# Side chains at the interface between a nanobody and a bacterial orphan protein

The target was an orphan protein from Pseudoalteromonas tunicata, or possibly one domain of it.

Target sequence: MSQAEQKLSEITQDKSCDASYQCRVLAIGEKACGGASEYLIFSSKNTSTEHAEHLASEITSFEQIYNKQNQALATCQHLLPPQTLCINSSCQEYKLIKP

Starting nanobody, numbered sequentially along its chain: EVQLQASGGGFVQPGGSLRLSCAASGSTSSINVVGWFRQAPGKEREFVSAIGVRATTRSYYADSVKGRFTISRDNSKNTVYLQMNSLRAEDTATYYCAPISANSNGWDYDYWGQGTQVTVSS

Backbone model:
């Protein structure tokens, strides 16, 4: 786990929120065939969005470099970004239940 | 907008050393990673090394230069350095620096300047 990954985890631990607009989804990394390696839900209430985005961007840039340098092969199953809402004062993943 | 300017190239004998500089100017707040690339005549541009310049100081090297080249930064001068040691003839190329981001791969060098020539010859 890189320093950026550890720091991103630390600053995004606090999921507390007052409203759903504070709940954000952050794309992290890049698979060899494109698309994010992971998605992270975070709250902008007590966490700098700019700081979280810079850490995610660094992780993504180095994965892009690694994939190009190593000709990494991966299945092209792209992760879908989760939906997030403020539920019980915490940013949570919300799965669409609408039929 | 940001401008990255590479400098410090020259003529050197095999086994010699050079230090390249990549000076950033303009709107540098959006740069998270800076990469060094090189292109020899008749060959495609190839990745050399990269360093984080904002969130952390993580670095990465192409296998062909690992152990011989060291990338570093001086954020007070908005400058990234590439210390090249134990130079070989195959290191002869024009060296470029460019930002690497999720929205830009840095592989389109037409807009980032002419680079700096490194020639390694006996």
């Amino acid at each position: 786990m890189s320093q950026a990954e550890q720091k991103l985890s630390e600053i995004t631990q606090d999921k507390s929120c007052d409203a759903s607009y504070q709940c954000r989804v952050l794309a992290i990394g890049e698979k060899a065939c494109g698309g994010a390696s992971e998605y992270l839900i975070f709250s902008s209430k007590n966490t700098s969005t700019e700081h979280a985005e810079h850490l995610a961007s660094e992780i993504t840039s180095f994965e892009q470099i690694y994939n190009k340098q190593n000709q990494a092969l991966a299945t092209c199953q792209h992760l879908l970004p989760p939906q997030t809402l403020c539920i019980n004062s915490s940013c949570q993943e919300y799965k669409l239940i609408k039929p | 907008e940001v401008q990255l300017q590479a400098s410090g190239g020259g003529f050197v004998q095999p086994g010699g050393s050079l230090r390249l500089s990549c000076a950033a100017s303009g709107s540098t707040s959006s740069i998270n990673v800076v990469g060094w690339f090189r292109q020899a005549p008749g060959k495609e541009r190839e990745f050399v090394s990269a360093i984080g310049v904002r969130a952390t100081t993580r670095s990465y090297y192409a296998d062909s230069v690992k152990g011989r080249f060291t990338i570093s930064r001086d954020n007070s001068k908005n400058t990234v350095y590439l210390q090249m040691n134990s130079l070989r003839a195959e290191d002869t190329a024009t060296y470029y620096c460019a930002p690497i981001s999720a929205n830009s791969n840095g592989w389109d060098y037409d807009y980032w300047g002419q680079g700096t020539q490194v020639t390694v010859s006996s």

Nothing was measured in the laboratory; all structures and effects on binding were computed predictions.

## CDR3 and CDR2 along the target's helices

Step 1 made I100E and S101E in the binder's CDR3. Ile100 had rested against target Ser61 and Ile65, with a backbone hydrogen bond to Ser61, while Ser101 had grazed target Ser61 and Gln64. The predicted effect on binding was strongly unfavorable. No reliable bound structure emerged. Placing two carboxylates near a partly hydrophobic surface may have been costly, but their effects could not be separated.

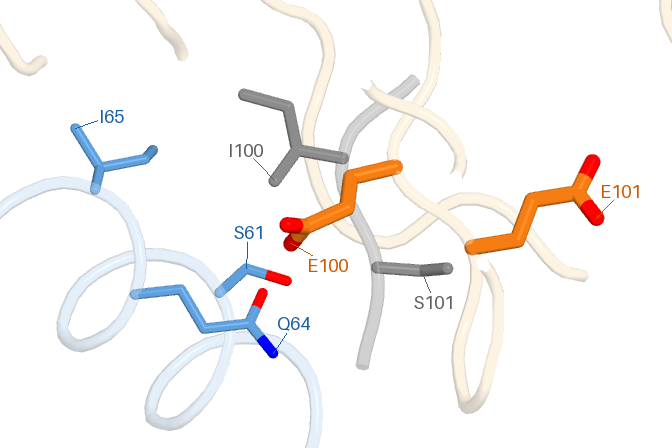
I100E and S101E laid onto the earlier pose, with old side chains in gray, new ones in orange, and target Ser61, Gln64 and Ile65 in blue. Throughout, dashed lines are the polar contacts of just the one model drawn; some don't hold up in repeat predictions, and the text doesn't count them.

Step 2 paired T56H in CDR2 with W107F in CDR3. Thr56 had nestled against target Gln3, Ala4 and Glu58, hydrogen bonding to Glu58 through both backbone and side chain; Trp107 had lain against target Lys68. This form was predicted to perform far worse than the starting design. It could not be placed with confidence. Histidine may have been too large for the threonine's niche, or the smaller ring may have covered the lysine poorly.

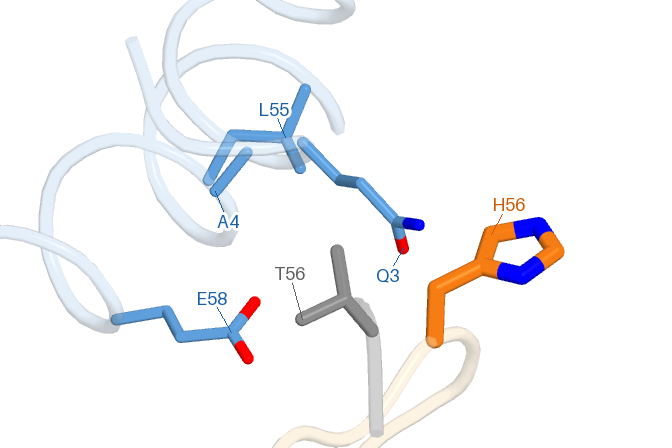
T56H beside target Gln3, Ala4, Leu55 and Glu58.

Step 3 assessed A102I alone, where the CDR3 alanine had touched target Thr60. The modelled binder underperformed the starting design by a wide margin. Its position on the target was uncertain, but a likely explanation was that a bulky, beta-branched side chain did not fit so close to the helix.

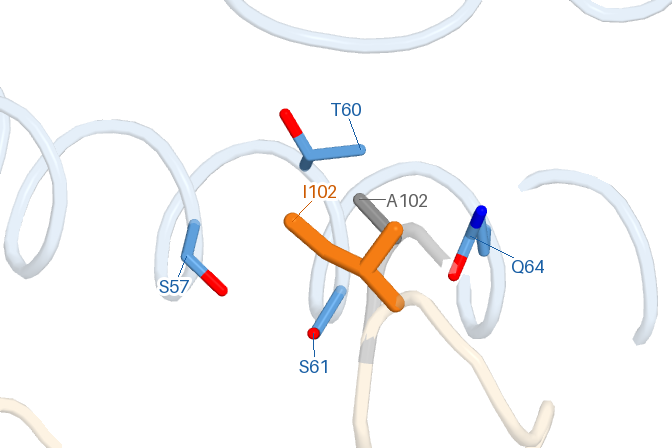
A102I near target Ser57, Thr60, Ser61 and Gln64.

Step 4 combined I100V and N105F in CDR3. Ile100 had contacted target Ser61 and Ile65, and Asn105 had only brushed target Lys68. The computed effect on binding was about neutral, and neither change was kept. Val100 preserved the isoleucine's contacts, and Phe105 spread over target Gln64, Ile65 and Lys68, but binder Ala102 lost touch with target Thr60. Gain and loss may have cancelled.

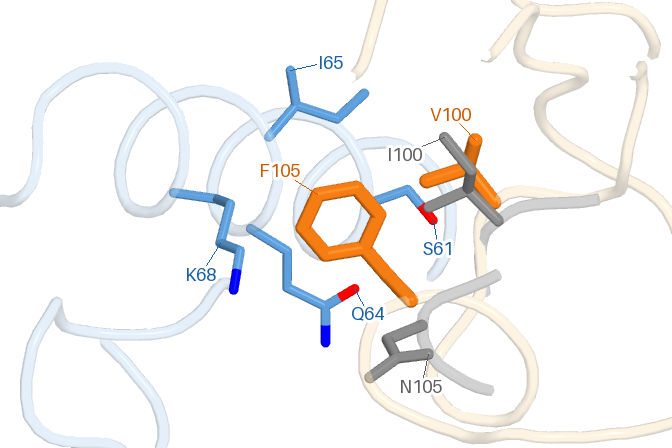
I100V and N105F with target Ser61, Gln64, Ile65 and Lys68.

Step 5 introduced R54P and N105H. Arg54 in CDR2 had formed a salt bridge with target Glu50 and had leaned on and hydrogen bonded to target His54; Asn105 had just reached target Lys68. Against the target, this form was expected to do far worse than the starting design. No dependable complex was obtained. Proline removed the arginine's charge and reach and may have distorted the loop, though the histidine could also have contributed.

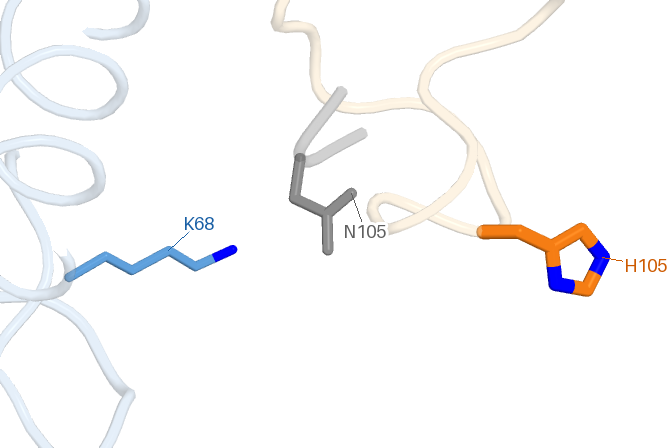
N105H laid onto the earlier pose, near target Lys68.

## Around the target's histidines and the CDR2 flank

Step 6 assessed N32D in CDR1 with A55D in CDR2. Asn32 had hydrogen bonded to target His54 and Ser57, and Ala55 had sat against target His54 and Leu55. In the prediction, the binder outperformed the starting design and became the best design so far. Asp32 kept both bonds and also packed against His54, while Asp55 hydrogen bonded to target His51 and still touched Leu55. Binder Thr56 and Ile100 lost their backbone bonds to the target. Carboxylates are good partners for histidine, which may explain the net gain, but neither change could be credited alone.

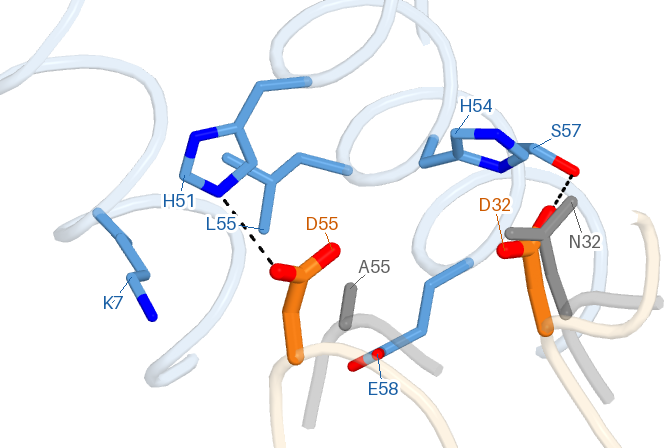
A55D and N32D among target Lys7, His51, His54, Leu55, Ser57 and Glu58.

Step 7 added R54K and A102L to that design. Binder Arg54 had packed against and hydrogen bonded to target His54, while Ala102 had touched target Thr60 and made a backbone hydrogen bond to Gln64. The predicted effect was unfavorable, and both were dropped. Lys54 scarcely reached the histidine, and Leu102 traded the alanine's contacts for target Ser57. Positive charge alone may not have replaced arginine's flat guanidinium group, and position 102 may again have been crowded.

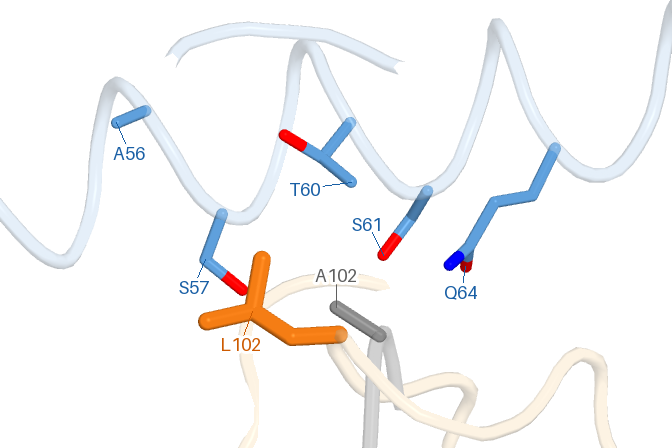
A102L near target Ala56, Ser57, Thr60, Ser61 and Gln64.

Step 8 made S59K, at a CDR2 serine that had skimmed target Phe62. The lysine form was predicted to perform worse than the best design so far. Lys59 remained peripheral, but contacts shifted elsewhere. Binder Ser29 gained a backbone bond to target His54, and binder Asp32 and Arg54 reached target Glu58; meanwhile, binder Asp55 lost target His51 and Leu55, and Thr56 lost target Gln3. The harm was therefore probably indirect.

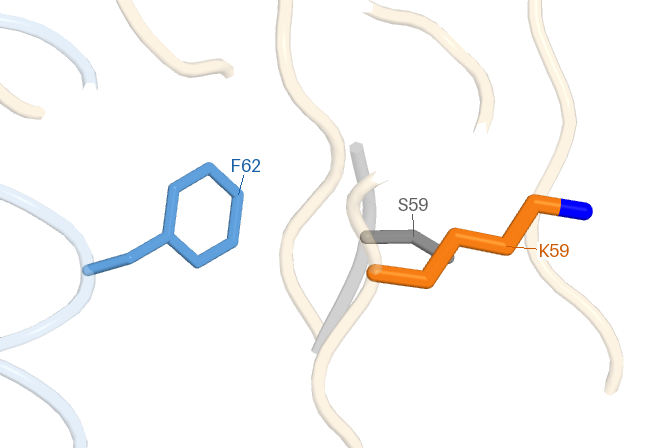
S59K next to target Phe62.

Step 9 assessed T57D, where the CDR2 threonine had made only glancing contact with target Gln3. The modelled binder outperformed the best design so far, and Asp57 was carried forward. It had no persistent target partner, but neighboring Thr56 regained its backbone hydrogen bond to target Glu58, even as binder Asp55 came close to that like-charged residue. A change in how the loop sat may have helped; direct contacts did not explain the gain.

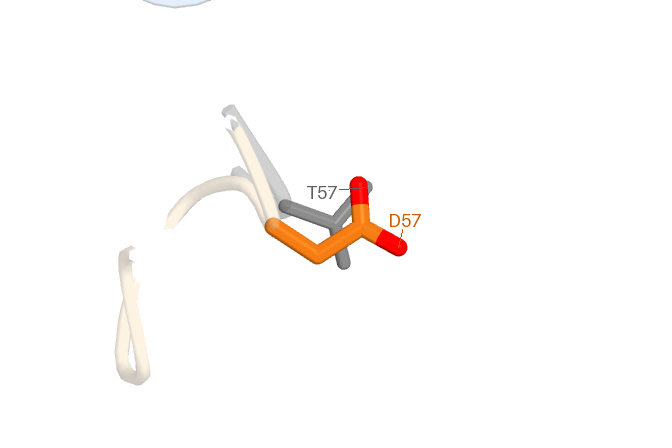
T57D, with no target residue close enough to be drawn.

## CDR2 facing target Glu58 and Phe62, and the CDR3 edge

Step 10 combined I51P in CDR2 with N105D in CDR3. Ile51 had lightly touched target Phe62, and Asn105 had no lasting contact in this design. The computed effect on binding was strongly unfavorable. No trustworthy binding arrangement was found, so contacts offered no explanation. Proline, which lacks a backbone amide hydrogen, may have disrupted the strand leading into CDR2.

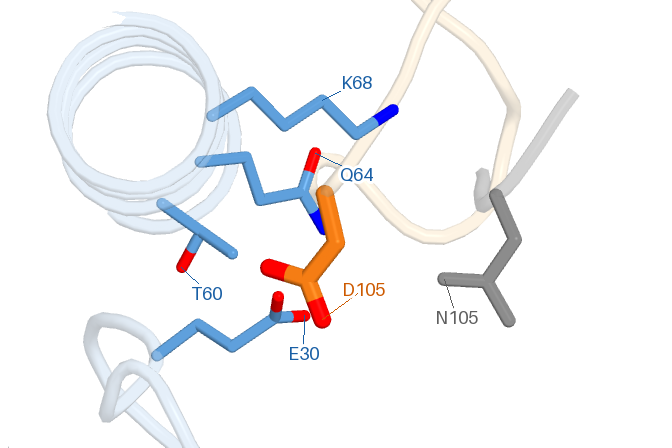
N105D laid onto the earlier pose, with target Glu30, Thr60, Gln64 and Lys68.

Step 11 reversed two binder charges with R54E and R58E. Arg54 had lain against target His54 and hydrogen bonded to it, and Arg58 had rested on target Phe62. This form was expected to fare far worse than the best design so far. Glu54 hardly met the histidine. The binder's new Glu58 left Phe62, touched target Ser2 and bonded to the backbone of Gln3 and Ala4, but lay near the target's own Glu58. Binder Thr56 lost its backbone bond as well. Repulsion and lost packing plausibly outweighed the new bonds.

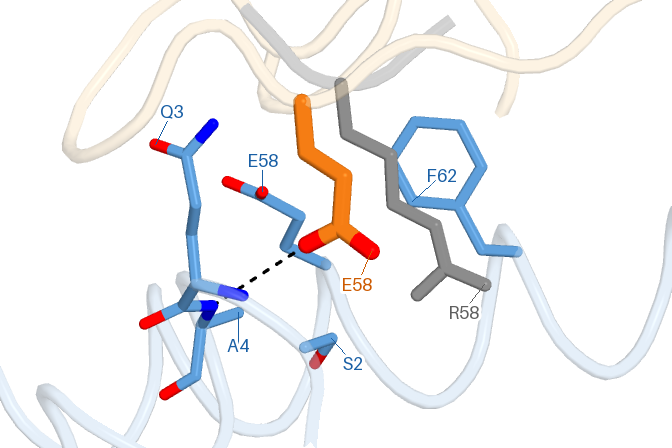
Binder R58E with target Ser2, Gln3, Ala4, Glu58 and Phe62.

Step 12 assessed I51F with D55T. Binder Ile51 had grazed target Phe62. Asp55 had hydrogen bonded to target His51 and, through its backbone, Lys7, while touching Leu55 and lying near Glu58. The binder was predicted to underperform the best design so far. Phe51 added no real contact. Thr55 packed against target His54 and Leu55 and bonded to Glu58, but gave up His51 and Lys7. Those losses, threonine's branching or the larger ring at binder position 51 could have been responsible.

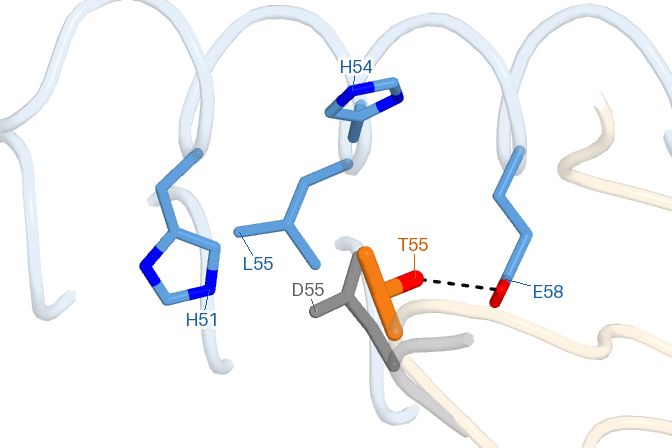
D55T among target His51, His54, Leu55 and Glu58.

Step 13 paired D55N with A102P. Binder Asp55 had the contacts just described, and Ala102 had sat against target Ser57 and Thr60 with a backbone bond to Ser61. The predicted effect was favorable, and both changes entered the best design so far. Asn55 packed against target His54 and Leu55 and hydrogen bonded to Glu58 and the His54 backbone. Binder Arg54 exchanged its hydrogen bond to His54 for a salt bridge with target Glu50, and Pro102 kept the alanine's packing without its backbone bond. The neutral amide probably relieved repulsion, and compact proline may have steadied CDR3, though neither was tested alone.

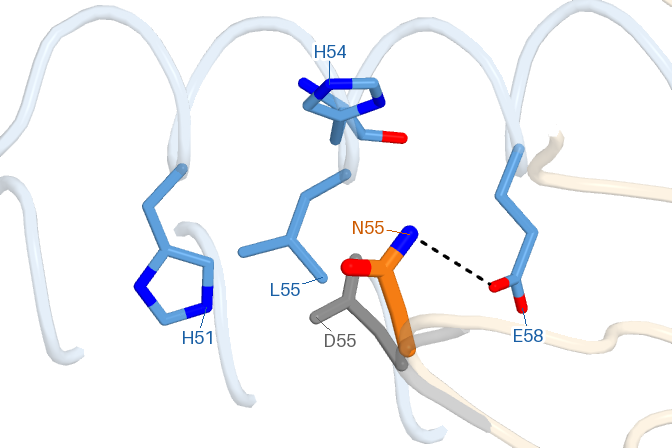
D55N among target His51, His54, Leu55 and Glu58.

Step 14 made I51F and R58D. Both old residues had faced target Phe62, Ile51 marginally and Arg58 closely. Against the target, the modelled form performed far worse than the best design so far. The binder shifted, and neither new residue held a contact. Its Arg54 lost the salt bridge to target Glu50, and its Asn55 let go of target His54. As in step 11, an acid at binder position 58 may have been poorly tolerated, although Phe51 was also suspect.

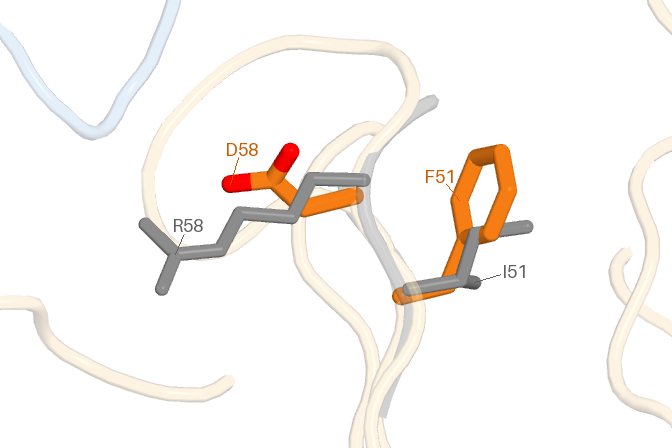
R58D and I51F, with the old binder laid onto the new pose and no target residue close enough to be drawn.

Step 15 assessed R58K with N105T. Binder Arg58 had covered target Phe62, and Asn105 had brushed target Lys68. The binder was predicted to perform much like the best design so far, which was retained. Lys58 still lay on Phe62, and Thr105 made faint contact with target Gln64. A long, positively charged side chain seemed sufficient at binder position 58.

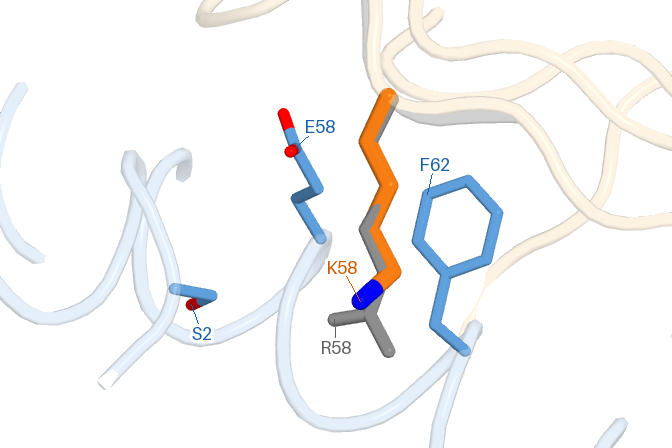
R58K with target Ser2, Glu58 and Phe62.

Step 16 combined N55M and I100V. Binder Asn55 had touched target His54 and Leu55 and bonded to Glu58 and the His54 backbone; Ile100 had rested on target Ile65. The computed effect was roughly neutral, and neither change was adopted. Met55 packed along target His51, His54 and Leu55, with a backbone bond to Lys7. Val100 kept Ile65 and gained a backbone bond to target Ser61, while binder Tyr60 lost target Gln69. The new contacts may have offset the lost ones.

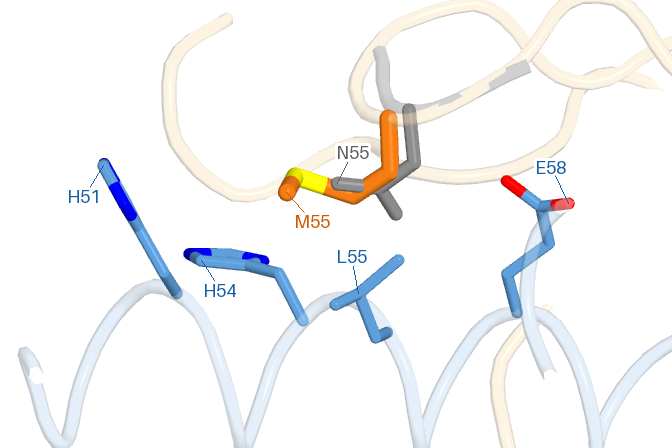
N55M among target His51, His54, Leu55 and Glu58.

## The whole interface

The best design overall came from step 13 and carried N32D, A55N, T57D and A102P relative to the start. It was predicted to be a far better binder than the starting nanobody, with a confidently modelled interface.

Final sequence: EVQLQASGGGFVQPGGSLRLSCAASGSTSSIDVVGWFRQAPGKEREFVSAIGVRNTDRSYYADSVKGRFTISRDNSKNTVYLQMNSLRAEDTATYYCAPISPNSNGWDYDYWGQGTQVTVSS

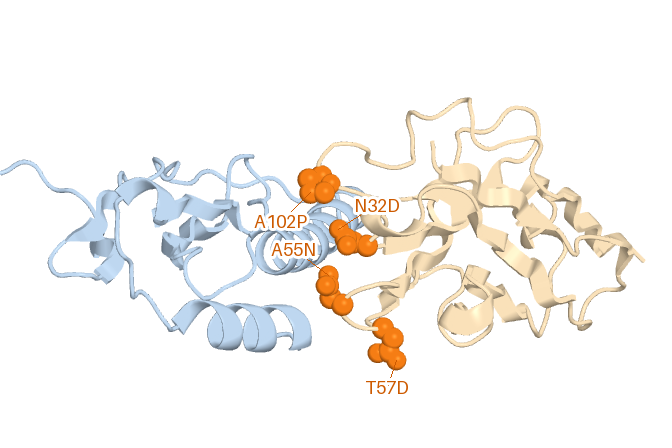
The whole final complex, with the target in pale blue, the binder in pale orange and the side chains that differ from the start as orange spheres.

Around target Glu50 to Glu58, the predictions favored a polar set of binder residues: Asp32 for His54 and Ser57, Arg54 for Glu50 and His54, and the small hydroxyl-bearing Thr56 for Glu58. Binder position 55 suited an uncharged residue that packed against target His54 and Leu55, with asparagine retained and methionine apparently tolerated. Aspartate helped at binder position 57 without a steady contact.

Farther along the helix, they favored packing. Binder Val33, Phe47 and Tyr60, which were never varied, covered target Phe62, Ile65, Tyr66 and Gln69, and Trp107 met target Lys68. Binder position 58 accepted arginine or lysine, position 100 isoleucine or valine, and position 102 a compact proline or alanine.

The predictions disfavored bulky aliphatic side chains at binder position 102 and lysine at 59. On the weaker evidence of paired changes, they also argued against replacing Arg54, Thr56 or Trp107, against proline or phenylalanine at 51, and against acids at 58, 100 and 101.